# Nanobody substitutions against a CheX-like domain

The target is a bacterial chemotaxis phosphatase CheX-like domain-containing protein.

Target sequence: MSDSQREFMQQVSKVIVETVCSTVNTLFSIPLKSEEVAGIDKICDSDFICLVRLHDGEETATVRYGFEYSLMRRLVTAVYSEEMANDKAVLQDAGSEVANIVTGKVKEFINAQGHNLTADIPATIEGPFNEEEHDQTIDLIFYNAEDHLVVDVELGFSGADKSAAR

Starting nanobody, numbered sequentially along the chain: QVQLQESGGGLVQAGGSLRLSCAASGRGVNAYAMAWFRQTPGKEREFVAAIALEKGFTLYADSVKGRLTISRGNAKNTVSLQMNVLKPDDTAVYYCAAKSSPFSPDFDYWGQGTQVTVSS

All structures here are computed, so every effect on binding is a prediction rather than a measurement.

## 1. Leu59Lys

In the starting nanobody, the initial reference, CDR2 residue Leu59 rests against target Val76, Tyr80, Asp93 and Ala94. Lysine is expected to hurt greatly, and no reliable complex emerges. Despite the nearby aspartate, this mostly nonpolar site probably accommodates a charge poorly.

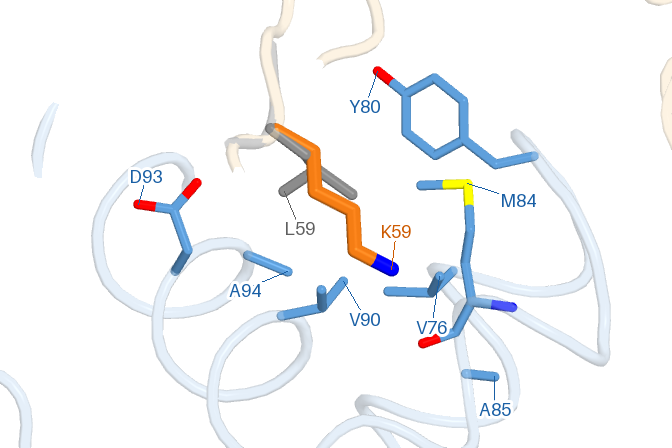
Leu59Lys overlaid on the reference pose near target Val76, Tyr80 and Asp93, with the old side chain gray, the new orange and target residues blue. Each close-up shows one of several predicted models, with close polar atoms joined by dashes; the text goes by what most predictions agree on, which may be fewer bonds.

## 2. Ile51Glu, Leu59Val and Lys99Phe

CDR2 residue Ile51 grazes target Tyr80, beside the Leu59 site. In CDR3, Lys99 hydrogen-bonds to the backbone of target Thr77, Ala78 and Tyr80. The combination is expected to hurt severely, leaving the pose uncertain. Phenylalanine cannot make lysine's side-chain hydrogen bonds, but the other substitutions may share the blame.

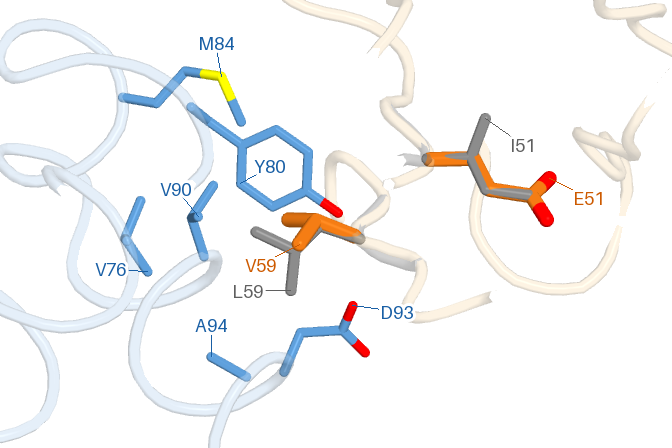
Leu59Val and Ile51Glu overlaid on the reference pose near target Val76, Tyr80 and Asp93.

## 3. Leu59Tyr

Tyrosine replaces the leucine lying against target Val76, Tyr80, Asp93 and Ala94. It is expected to hurt substantially and yields no dependable pose. Taken with the lysine result, this suggests that the site prefers a compact, nonpolar side chain.

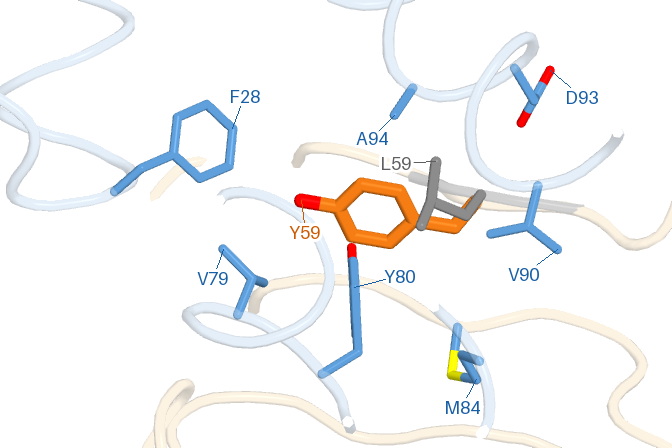
Leu59Tyr overlaid on the reference pose near target Tyr80, Asp93 and Ala94.

## 4. Ala50Leu and Ser104Gly

Ala50 in CDR2 touches target Tyr80, while Ser104 in CDR3 has no consistent partner. Together the substitutions are expected to hurt greatly. With no trustworthy pose, the effects of added bulk and added flexibility cannot be separated.

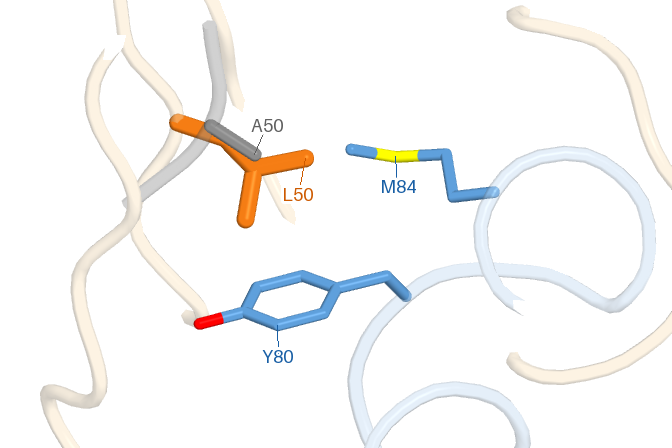
Ala50Leu with target Tyr80 and Met84.

## 5. Pro105Glu

CDR3 residue Pro105 shares a backbone-to-backbone hydrogen bond with target Glu82. Glutamate is expected to make little difference, so the reference stands. It keeps that bond and reaches target Thr77, a gain perhaps offset by repulsion from Glu82.

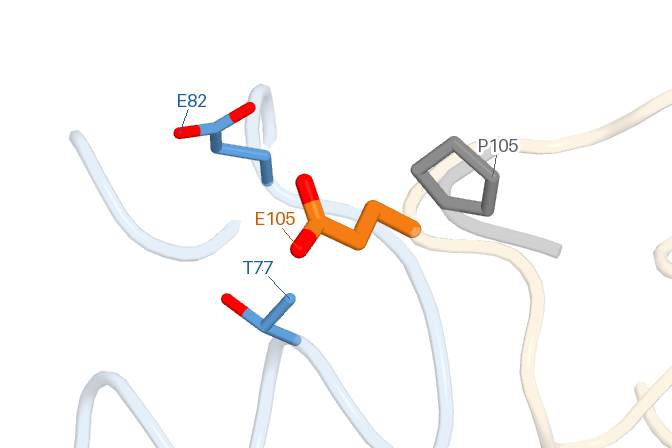
Pro105Glu with target Thr77 and Glu82.

## 6. Lys55Arg, Lys99Arg and Pro102Met

CDR2 residue Lys55 leans on target Leu27. In CDR3, Lys99 bonds to the target backbone and Pro102 brushes target Ala78. This candidate is expected to hurt binding, and its pose is unresolved. Both charges are conserved, so size or geometry may matter, though no single substitution is implicated.

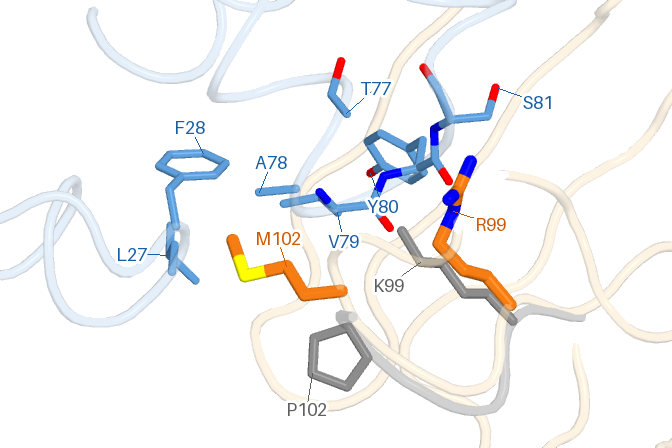
Pro102Met and Lys99Arg overlaid on the reference pose near target Thr77, Ala78 and Tyr80.

## 7. Phe57Leu and Pro105His

Phe57 in CDR2 contacts target Phe28, Tyr80, Ala94, Glu97, Val98 and Ile101, while Pro105 bonds to target Glu82. The pair is expected to help and becomes the reference.

Leu57 covers a smaller patch, target Leu27, Phe28 and Glu97, and retains its backbone hydrogen bond to target Tyr80. His105 keeps the Glu82 bond and reaches target Thr77 without glutamate's negative charge. That could explain the gain, but histidine is not tested alone.

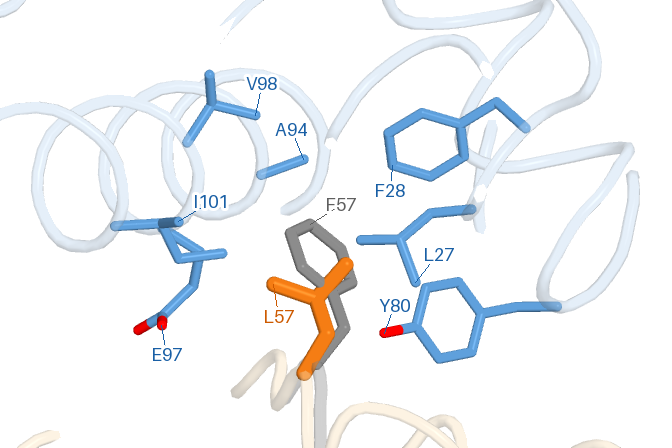
Phe57Leu with target Leu27, Phe28, Tyr80 and Glu97.

## 8. Lys55Ile

Lys55 now lies against target Thr26 and Leu27. Isoleucine is expected to hurt and is not retained. It touches only Leu27, suggesting that the shorter side chain has too little reach in this pose.

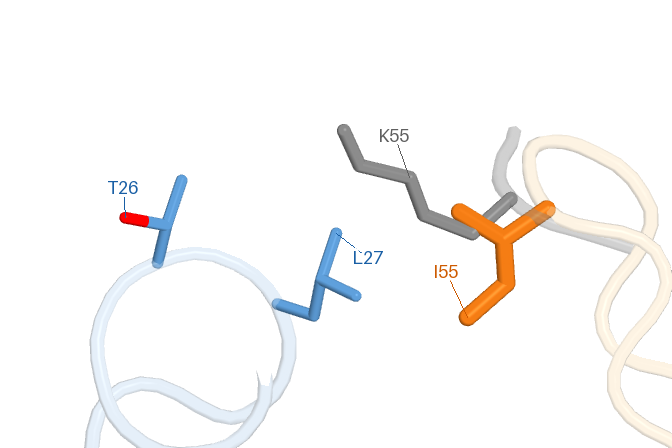
Lys55Ile with target Thr26 and Leu27.

## 9. Asp106Gly

CDR3 residue Asp106 only skims target Tyr80 and Ser81. Glycine is expected to hurt markedly, and the complex is no longer placed reliably. Such faint contacts do not explain the loss, which may involve loop shape.

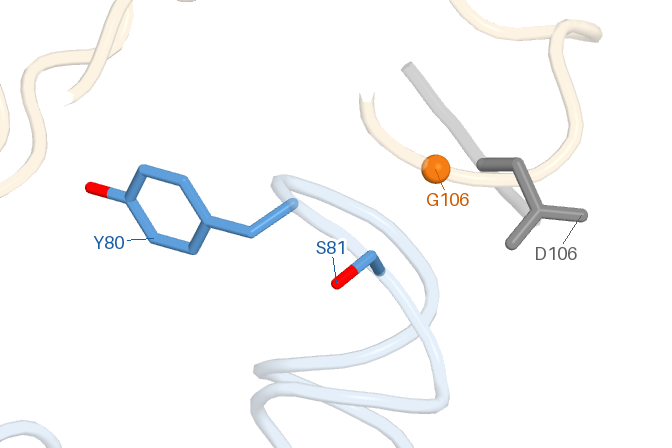
Asp106Gly with target Tyr80 and Ser81.

## 10. Phe107Ile

Phe107 in CDR3 sits against target Tyr80, Ser81 and Met84. The substitution is expected to hurt greatly and gives no credible pose. A branched aliphatic side chain probably cannot replace the ring's broad, flat surface.

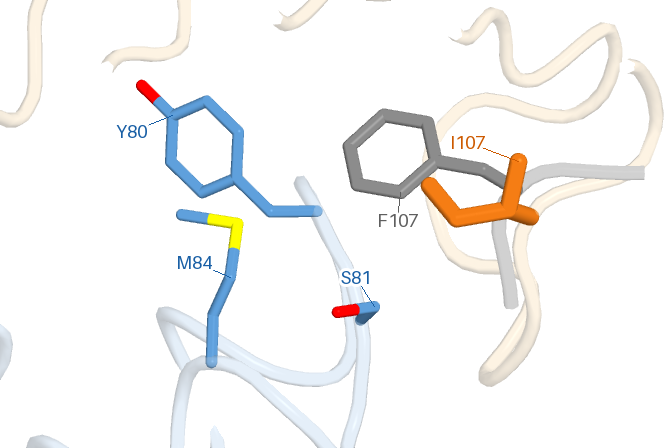
Phe107Ile overlaid on the reference pose near target Tyr80, Ser81 and Met84.

## 11. Lys55Ile, Leu57Phe and Phe103Gly

Lys55 touches target Thr26 and Leu27, and Leu57 touches target Leu27, Phe28 and Glu97. Phe103 in CDR3 has no stable target contact. Together the substitutions are expected to help, and all three enter the reference.

Phe57 recovers its wider patch, and nanobody Tyr32 and Ala52 regain hydrogen bonds to target Leu27 and Tyr80, respectively. Ile55 again touches only Leu27, and Gly103 finds no steady partner. Since Ile55 alone was unfavorable, the restored ring or a freer CDR3 may be responsible.

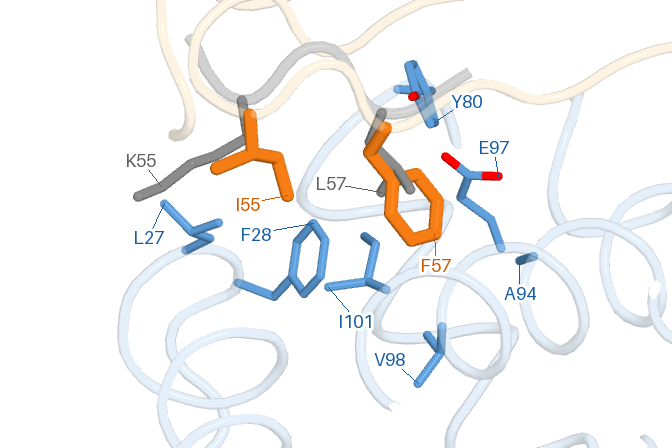
Leu57Phe and Lys55Ile with target Leu27, Phe28, Tyr80 and Ile101.

## 12. Ala50Leu

Ala50 contacts only target Tyr80. Here leucine is expected to help, and it is carried forward. It spans target Val79 and Tyr80, while nanobody framework residue Phe47 shifts from target Met84 and Val90 to Tyr80. The larger side chain plausibly fills nonpolar space, a benefit not apparent in candidate 4, which had a different background and an accompanying substitution.

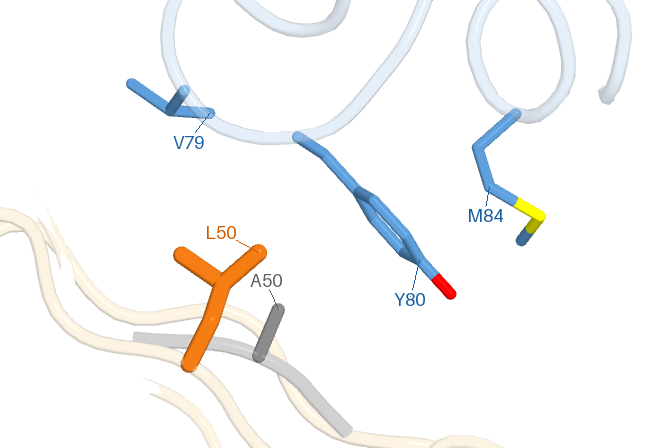
Ala50Leu with target Val79, Tyr80 and Met84.

## 13. Tyr32Phe and Leu50Ala

Tyr32 in CDR1 hydrogen-bonds to the backbone of target Leu27 and touches target Val79. Leu50 covers target Val79 and Tyr80. This pair is expected to hurt, leaving the reference unchanged.

Phe32 touches Leu27 and Val79 but lacks the bonding hydroxyl, and Ala50 loses Val79. Undoing the previous gain could suffice to explain the result, so the hydroxyl's value remains uncertain.

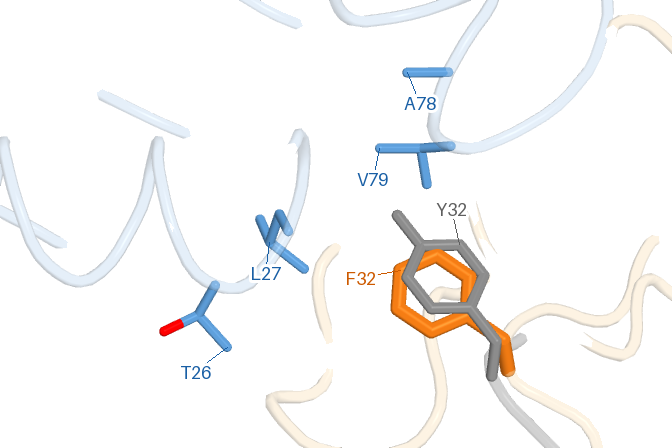
Tyr32Phe with target Leu27, Ala78 and Val79.

## 14. Asp106Gly

Asp106 now makes only a glancing contact with target Ser81. In this background glycine is expected to help, and it joins the reference.

Gly106 itself contributes little contact, but nanobody Ser104 gains a backbone-to-backbone hydrogen bond with target Glu82, and nanobody Lys99 gains contact with target Val79. The contrast with candidate 9 suggests that intervening substitutions, perhaps Phe103Gly, let the loop settle differently.

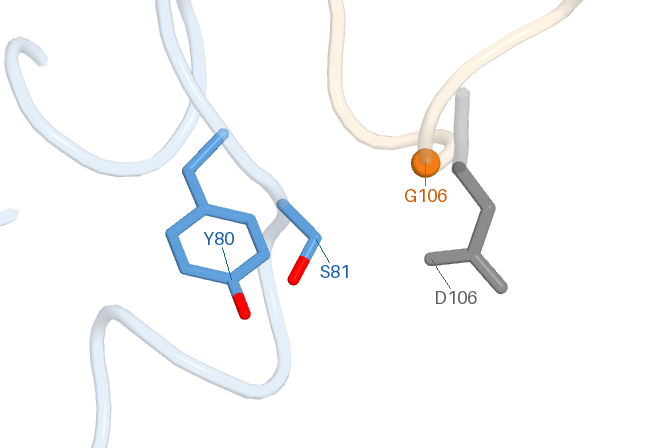
Asp106Gly with target Tyr80 and Ser81.

## 15. Ser104Gly

Ser104 bonds through its backbone to target Glu82. Glycine is expected to help and is retained. The bond persists and nanobody Lys99 loses its contact with target Val79, so contacts do not explain the gain. Glycine may ease the backbone geometry of this loop, although it was part of an unfavorable pair in candidate 4.

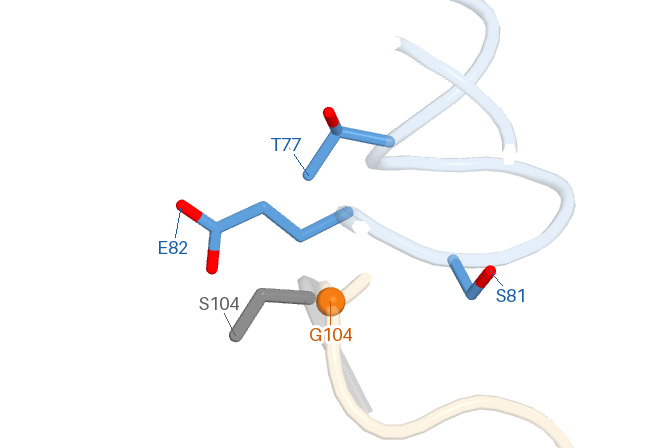
Ser104Gly with target Thr77, Ser81 and Glu82.

## Best design and target preferences

Candidate 15 is the best overall, with a confidently modeled interface and much better predicted binding than the start. It carries Ala50Leu, Lys55Ile, Phe103Gly, Ser104Gly, Pro105His and Asp106Gly.

Final sequence: QVQLQESGGGLVQAGGSLRLSCAASGRGVNAYAMAWFRQTPGKEREFVALIALEIGFTLYADSVKGRLTISRGNAKNTVSLQMNVLKPDDTAVYYCAAKSSPGGHGFDYWGQGTQVTVSS

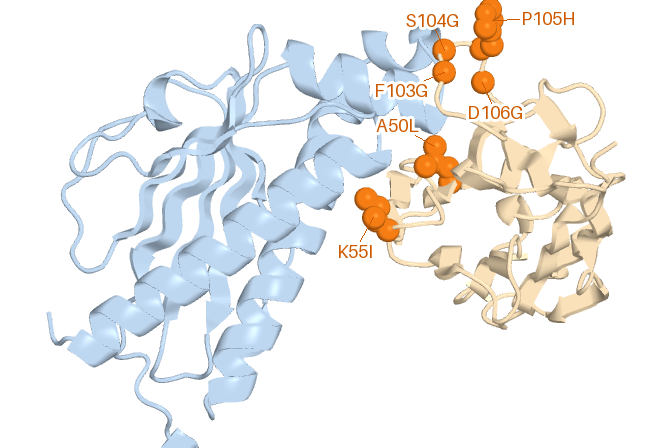
The final complex, with the target pale blue, the nanobody pale orange and side chains differing from the start as orange spheres.

The predictions favor nonpolar coverage of this largely helical surface. Nanobody Phe47, Leu50 and Phe107 surround target Tyr80, with Leu50 also covering target Val79. Phe57 spans target Leu27, Leu75, Val79, Ala94, Glu97 and Ile101, although leucine is tolerated at that position. Compact Leu59 meets target Asp93 and Ala94, and Ile55 lies along target Thr23, Thr26 and Leu27.

The favored polar contacts largely involve the target backbone: nanobody Tyr32 bonds to Leu27, Lys99 to Ala78 and Tyr80, Gly103 to Ala78 and Gly104 to Glu82. Nanobody Thr58 and Lys65 add a hydrogen bond to target Glu97 and a salt bridge to target Asp93, respectively.

The predictions disfavor lysine or tyrosine at nanobody position 59 and isoleucine at 107. Replacing Lys99 also appears risky, though it is tested only in combination. A glycine-rich CDR3 and isoleucine at 55 are favored only in context, so each substitution needs to be judged in the design that will carry it.